# Reading a minibinder interface on a cupin protein

The target is a quercetin dioxygenase-like cupin family protein from Actinomycetes, possibly a single domain of it: MPEIPKLTHVVIDTVETSDIAPGIVRRGLPGGALAARAFDFAPGTTWPEPDHHATDELIYVAEGELLDNGQTFPAGSFLHYHPGSVHQPGTRTGTRILVFSLPHPTPAT

The starting design is a 90-residue minibinder: MLFEYFSREEIEEFLENAEKVLKGELNYFSFRKIKKKSAEALLTDKENKDLIFLYAFVTFLKDGFDSYENKEEAIKIVKEYYNYFKKLLQ

Predicted complex (target, then binder):
Amino acid sequence: MPEIPKLTHVVIDTVETSDIAPGIVRRGLPGGALAARAFDFAPGTTWPEPDHHATDELIYVAEGELLDNGQTFPAGSFLHYHPGSVHQPGTRTGTRILVFSLPHPTPAT
Amino acid sequence: MLFEYFSREEIEEFLENAEKVLKGELNYFSFRKIKKKSAEALLTDKENKDLIFLYAFVTFLKDGFDSYENKEEAIKIVKEYYNYFKKLLQ
Repeated sequence: MPEIPKLTHVVIDTVETSDIAPGIVRRGLPGGALAARAFDFAPGTTWPEPDHHATDELIYVAEGELLDNGQTFPAGSFLHYHPGSVHQPGTRTGTRILVFSLPHPTPAT
Repeated sequence: MLFEYFSREEIEEFLENAEKVLKGELNYFSFRKIKKKSAEALLTDKENKDLIFLYAFVTFLKDGFDSYENKEEAIKIVKEYYNYFKKLLQ
């Protein structure tokens, strides 16, 4: 018997924010085992310190532009930060990015 | 092993912050420093199970717990990690 696909739907703008730094907010998104979140950066803001990654991280630039590592990434950009990357993203004009991280093993088994 | 990279005090403080997450007291800033240090250590010693689990736990607390759809399962995951590191402090 086929099952109706289970779905969780949120409108990102309605998700409660957490403050990261002046002008930068985070919204946790439903991703199951994936860590999924949105960040909104006001114009002229930058992540408060370098962010270090031991595992893969994926970023989609949904709105505006992202400045990182001396490069500018317009809306529609899809970025794969490989293990060992260090980045400190920012924006000149404002941006919304979606960020996804791979699931990690647990000690249980 | 773990204590080649971290003092016991650093791990104890981290576990106290993890307890706050279980109480619904999320503190995004409490995990920034330990994330950086655990990432650097893990990249140096990639097959160290303690570092693999520490980085996984830090990133779950920081980035995954709040958005995990099944909250009971998320709490179980936190407790599994927590108990692992609590034993290492013994």

The binder's second helix lies against target Ile20 and the stretch from Glu49 to Ala54. Its third helix reaches target Arg26, Arg37 and His104, and its fourth meets the target's proline-rich tail.

Every structure and outcome here is a computational prediction, with nothing measured at the bench. Each variant is compared with the template, the best design so far, and all substitutions are in the binder.

## Glutamate 80 to phenylalanine

Problem: Glu80, in the fourth helix, rests against target Ala108. What does an aromatic ring do here?

Solution: The variant ranks lower. It has no reliable docked structure, so we can only guess that the bulky ring fits poorly beside the tail.

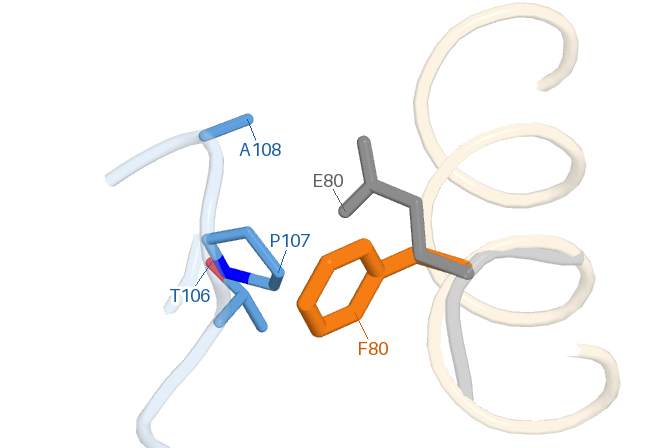
Glutamate 80 to phenylalanine near target Thr106, Pro107 and Ala108, with the old side chain gray, the new one orange and target residues blue. Here and below, any dashes link polar atoms that lie close in one sampled model; a bond that most other predictions lack is treated as absent in the text.

## Tyrosine 55 to lysine

Problem: Tyr55, in the third helix, touches target Ala54, Thr55 and His104 and hydrogen-bonds to the Ala54 backbone. Can lysine stand in?

Solution: The substitution is predicted to weaken binding, and placement is uncertain. A flexible, charged chain may replace the ring's flat surface poorly.

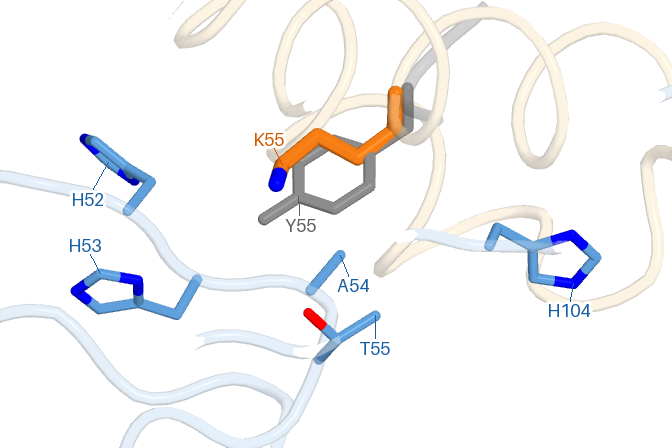
Tyrosine 55 to lysine, with target His52 through Thr55 and His104.

## Alanine 39 to leucine

Problem: Ala39, in the second helix, sits against target His52 and Ala54. How does a larger side chain fare?

Solution: Leucine ranks lower, without a dependable binding mode. Perhaps there is little room beyond alanine's methyl group.

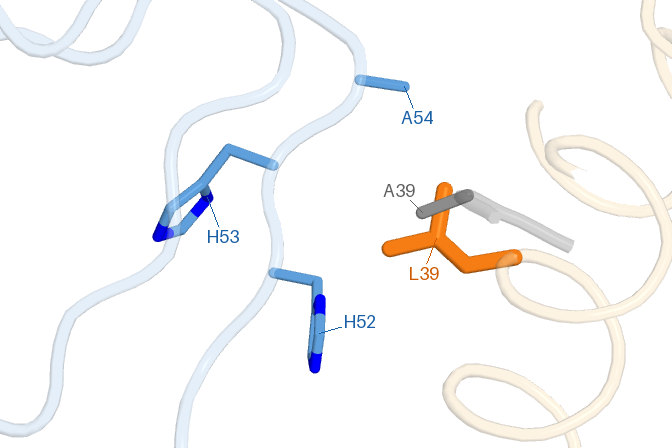
Alanine 39 to leucine beside target His52, His53 and Ala54.

## Isoleucine 52 to valine, aspartate 66 to asparagine, tyrosine 84 to leucine

Problem: Ile52 grazes target Pro105, Asp66 forms a salt bridge with target Arg26, and Tyr84 leans on target Pro107. What if all three change?

Solution: Predicted binding weakens, and the docking is unresolved. Losing a charge or a ring could matter, but their effects cannot be separated.

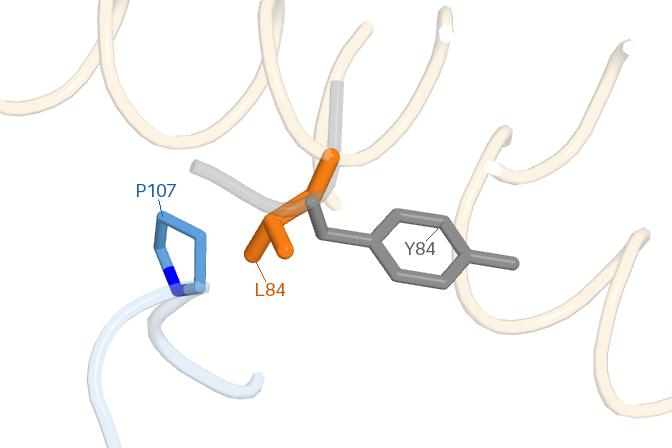
Tyrosine 84 to leucine beside target Pro107.

## Phenylalanine 53 to leucine, aspartate 63 to serine, glutamate 69 to aspartate

Problem: Phe53 covers target Thr106 and Pro107. Asp63 pairs with target Arg37 and makes a backbone hydrogen bond with target Arg26. Glu69, in a loop, hydrogen-bonds to target Thr8 and touches Pro30. How do smaller residues compare?

Solution: Together they rank lower, with no trustworthy placement. Shorter reach or the missing charge at 63 might be responsible.

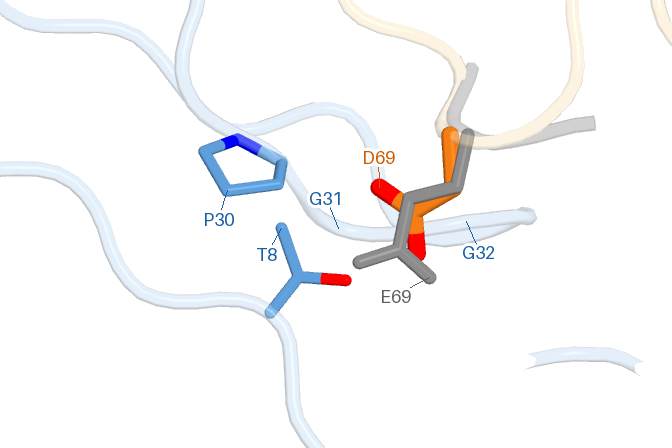
Glutamate 69 to aspartate, with target Thr8, Pro30, Gly31 and Gly32.

## Lysine 36 to tyrosine, tyrosine 55 to asparagine, glutamate 80 to alanine

Problem: Lys36 lies against target His52, Tyr55 against target Ala54, Thr55 and His104, and Glu80 against target Ala108. What follows from adding one ring, removing another and trimming the glutamate?

Solution: The ranking is essentially unchanged, so the template stays. With the docking uncertain, we cannot tell whether the substitutions are individually neutral or offset one another.

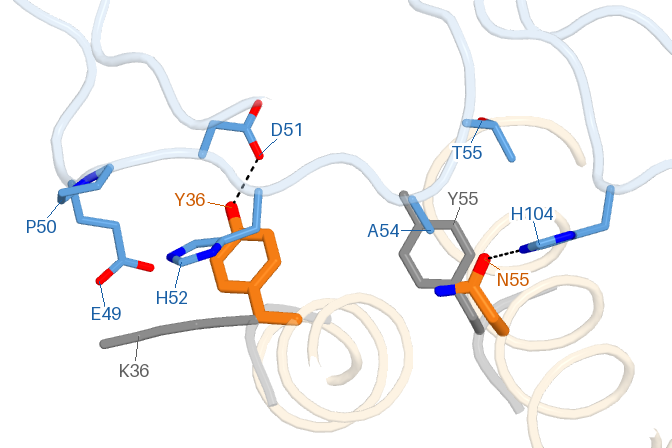
Tyrosine 55 to asparagine and lysine 36 to tyrosine, near target His52, Ala54, Thr55 and His104.

## Aspartate 63 to glutamine

Problem: Asp63, in the third helix, makes a salt bridge with target Arg37. Will a longer, neutral amide serve?

Solution: Glutamine is predicted to weaken binding. No convincing complex emerges, but an amide cannot balance arginine's charge, a plausible cost.

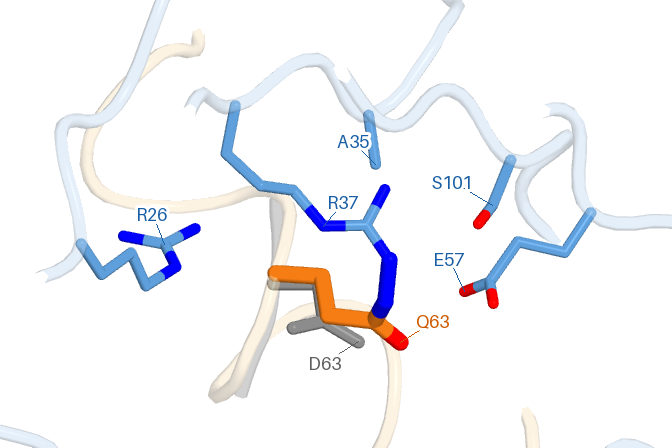
Aspartate 63 to glutamine, with target Arg26, Ala35 and Arg37.

## Aspartate 63 to glutamate, tyrosine 68 to phenylalanine, tyrosine 81 to leucine

Problem: Asp63 pairs with target Arg37, and Tyr68 touches target Gly32 and Ala33. Tyr81 covers target Thr106 and Pro107 and hydrogen-bonds to the Pro105 backbone. What happens when the acid lengthens and both hydroxyls go?

Solution: This variant ranks lower and lacks a reliable docking. Keeping the charge does not protect the combination, though either tyrosine substitution could be the cause.

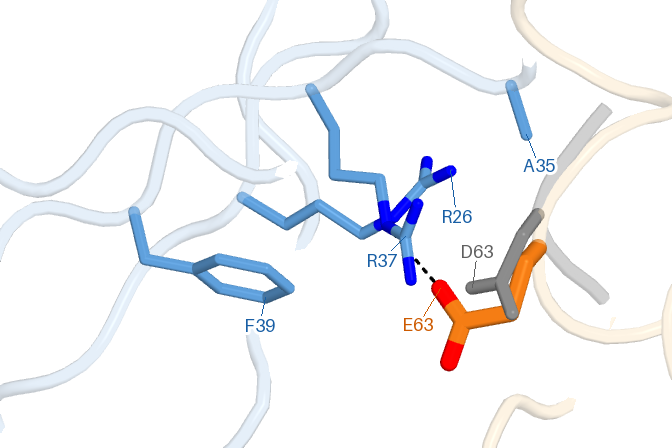
Aspartate 63 to glutamate amid target Arg26, Ala35, Arg37 and Phe39.

## Aspartate 63 to serine

Problem: Asp63 contacts target Arg26 and Arg37. How does serine fare with no accompanying substitution?

Solution: It ranks lower, with placement again in doubt. Since both short and long neutral replacements fall behind, the negative charge probably matters.

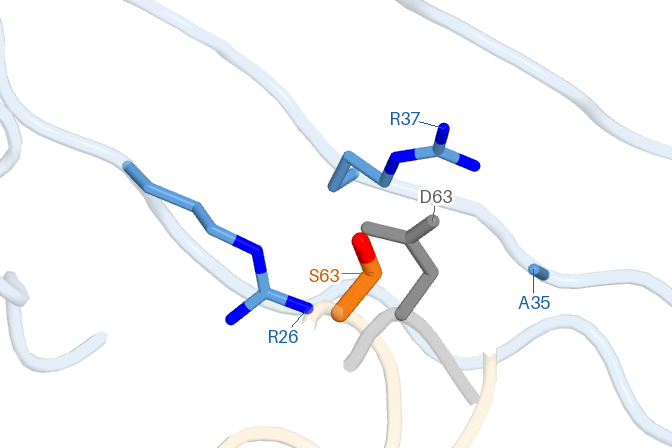
Aspartate 63 to serine beside target Arg26, Ala35 and Arg37.

## Isoleucine 52 to threonine

Problem: Ile52, in the third helix, only brushes target Pro105. Does a polar residue make a difference?

Solution: Predicted binding holds about level, and the template stays. Thr52 makes no lasting target contact, suggesting that the original touch contributes little.

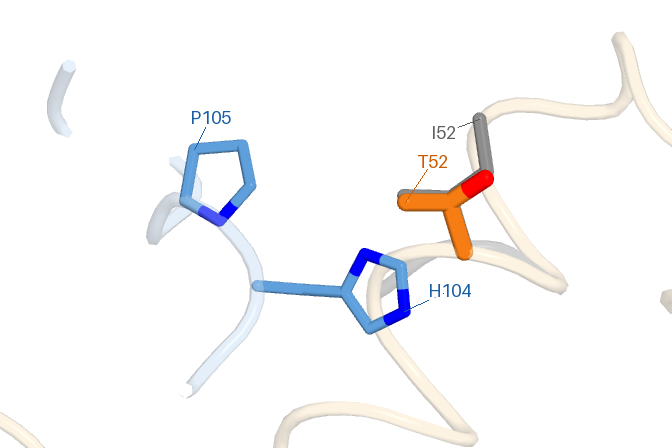
Isoleucine 52 to threonine near target His104 and Pro105.

## Serine 30 to valine

Problem: Ser30, in the second helix, has no persistent contact with the target. Can valine matter here?

Solution: The variant ranks higher and becomes the template. Val30 makes no persistent contact either. Elsewhere, binder Lys35 and Glu40 gain hydrogen bonds to target His53 and His52, respectively, while binder Leu43 and Ser67 lose some packing. The effect appears indirect, perhaps a shift in how the helix sits.

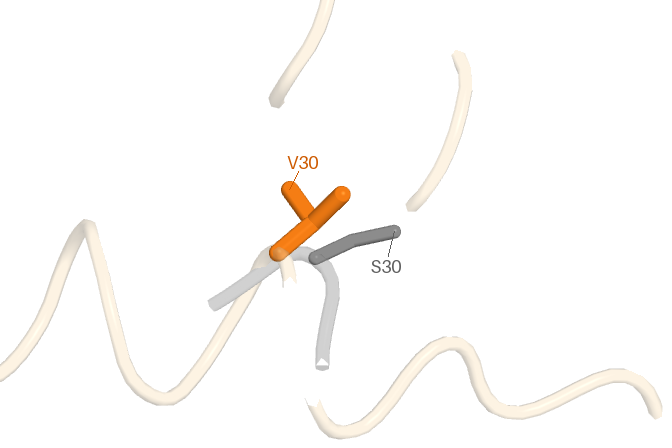
Serine 30 to valine, with no target residue near enough to draw.

## Tyrosine 55 to aspartate, glutamate 69 to phenylalanine, tyrosine 81 to serine

Problem: Tyr55, Glu69 and Tyr81 each combine packing with a hydrogen bond, to target Ala54, Thr8 and Pro105, respectively. What does changing their chemistry do?

Solution: Predicted binding weakens sharply, and no credible docking remains. Disturbing three separate patches probably adds up, although their shares are unknown.

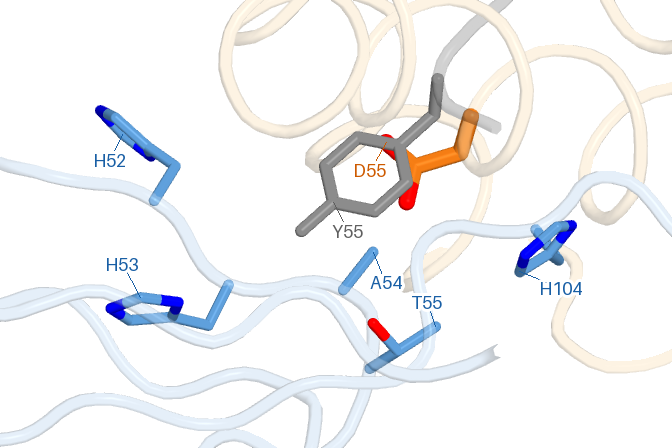
Tyrosine 55 to aspartate, with target His52 through Thr55 and His104.

## Glutamate 80 to isoleucine

Problem: In this template, Glu80 just skims target Thr106 and Pro107. What about a branched hydrocarbon?

Solution: The ranking hardly moves, and the substitution is not kept. Ile80 does settle against target Pro107, but extra packing at this edge apparently adds little.

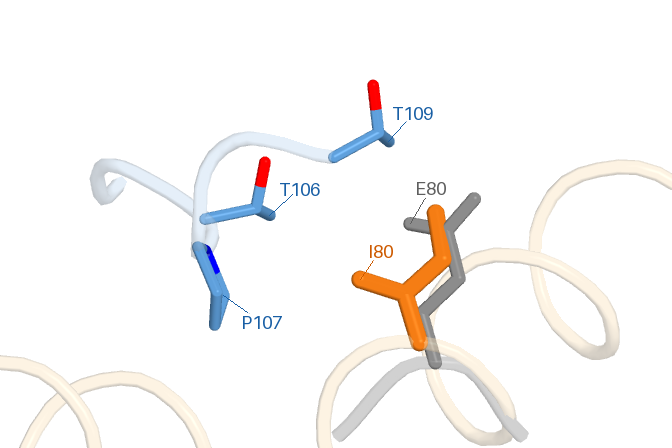
Glutamate 80 to isoleucine near target Thr106, Pro107 and Thr109.

## Aspartate 66 to glutamate

Problem: Asp66, in the third helix, forms a salt bridge with target Arg26. Does one more methylene matter?

Solution: The variant ranks far lower and cannot be placed reliably. Because the charge is retained, side-chain geometry is the likelier explanation.

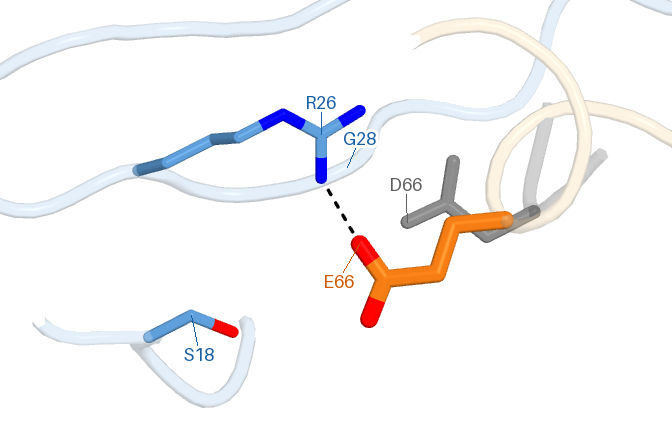
Aspartate 66 to glutamate, with target Ser18, Arg26 and Gly28.

## Arginine 32 to glutamine, phenylalanine 53 to tyrosine, lysine 62 to glutamine

Problem: Arg32 pairs with target Glu49, touches Trp47 and hydrogen-bonds to the Ile20 backbone. Phe53 covers target Thr106 and Pro107, and Lys62 makes a backbone hydrogen bond with target Arg26. What comes of removing two positive charges and adding a hydroxyl?

Solution: The combination is predicted to strengthen binding greatly, and all three enter the template. Gln32 rests on target Glu49 and hydrogen-bonds to Asp51, while Tyr53 and Gln62 keep their predecessors' contacts. Binder Phe29 gains packing against target Ile20, Trp47 and Pro48, though the hydrogen bonds to target His52 and His53 disappear. Better hydrophobic packing, or less positive charge near target Arg26, may explain the gain; no single substitution can be credited.

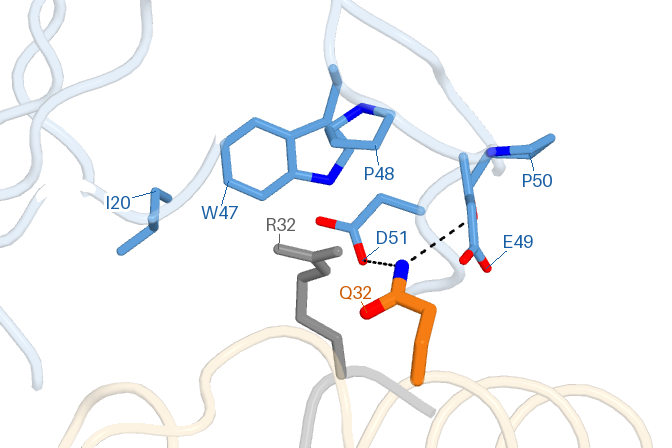
Arginine 32 to glutamine, with target Ile20 and Trp47 through Asp51.

## Aspartate 66 to glutamate on the updated template

Problem: Asp66 still pairs with target Arg26. How does glutamate fare in these surroundings?

Solution: It ranks lower. Glu66 keeps the salt bridge, but neighboring binder Ser67 loses hydrogen bonds to the backbone of target Gly31, Gly32 and Ala36, while gaining a touch on Gly28. The longer acid seems to displace the end of the helix.

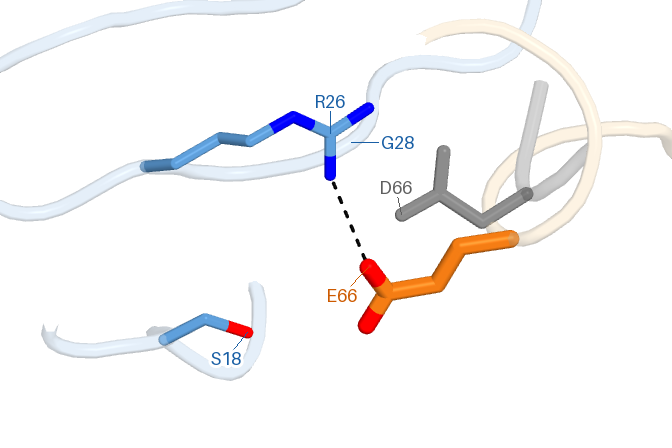
Aspartate 66 to glutamate near target Ser18, Arg26 and Gly28.

## Alanine 56 to glycine

Problem: Ala56, in the third helix, presses against target His104. What happens without its methyl group?

Solution: Glycine ranks higher and joins the template. It scarcely reaches target His104, but binder Ile52 now packs against target Pro105, while binder Tyr55 loses contact with target Thr55. Glycine usually destabilizes helices, yet here the extra room may let the tail sit closer.

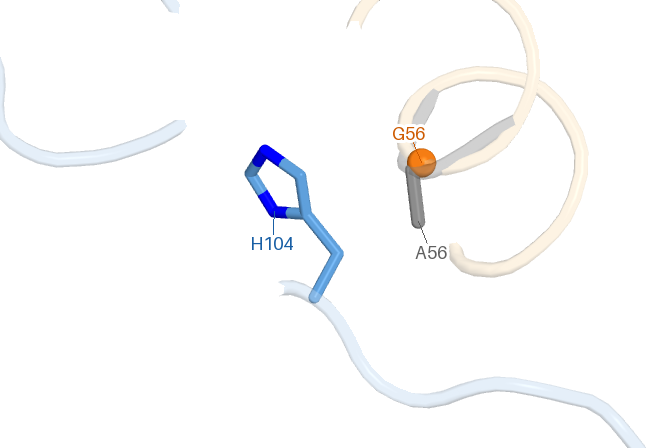
Alanine 56 to glycine beside target His104.

## Lysine 36 to glutamine, tyrosine 55 to leucine, aspartate 66 to serine

Problem: Lys36 touches target His52, and Asp66 pairs with target Arg26. Tyr55 contacts target His53, Ala54 and His104 and hydrogen-bonds to the Ala54 backbone. How do these replacements compare?

Solution: The variant ranks much lower. Gln36 keeps its contact, but Leu55 touches only target Ala54, and Ser66 offers target Arg26 just a hydrogen bond. Binder Ala39, Gln62 and Ser67 also lose contacts. Positions 55 and 66 are the likely causes, though neither is isolated here.

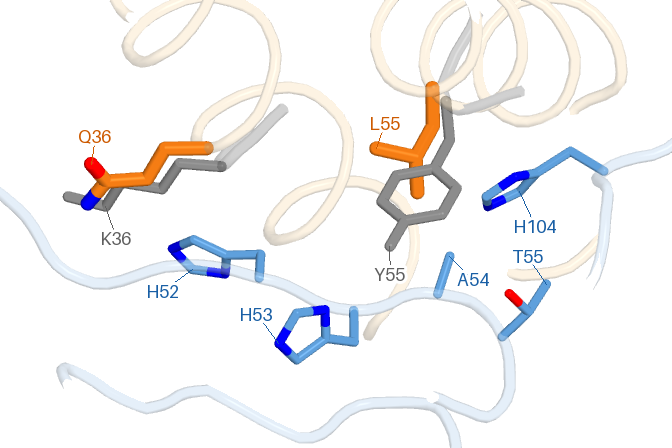
Tyrosine 55 to leucine and lysine 36 to glutamine, with target His52 through Thr55 and His104.

## What the target asks of a binder

The best design overall has this sequence: MLFEYFSREEIEEFLENAEKVLKGELNYFVFQKIKKKSAEALLTDKENKDLIYLYGFVTFLQDGFDSYENKEEAIKIVKEYYNYFKKLLQ

It carries Val30, Gln32, Tyr53, Gly56 and Gln62, ranks far higher than the start, and has a confidently predicted interface.

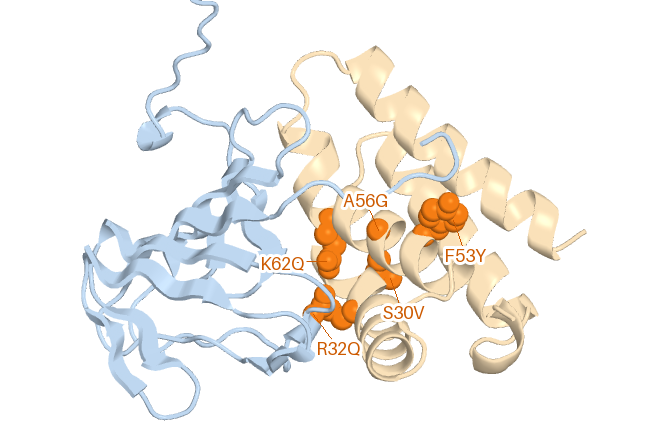
The final complex, with the target pale blue, the binder pale orange and side chains that differ from the start as orange spheres.

The predictions favor aspartates at binder positions 63 and 66, facing target Arg26 and Arg37, with binder Ser67 hydrogen-bonding to the nearby target backbone. They favor small residues at 39 and 56, where the binder approaches target His52, Ala54 and His104, and valine at 30, apparently for indirect reasons.

Aromatic residues supply much of the modelled packing. Binder Tyr28 and Phe29 cover target Ile20 and Trp47, binder Tyr55 spans target His53, Ala54 and His104, and binder Tyr53, Tyr81 and Tyr84 line the tail around target Pro107. Glutamines at 32 and 62 with tyrosine at 53 are supported only as a set.

The predictions discourage neutralizing Asp63, lengthening Asp66, enlarging Ala39, or placing lysine at 55 or phenylalanine at 80. A salt bridge kept or a contact added counts for little unless the neighboring residues also fit.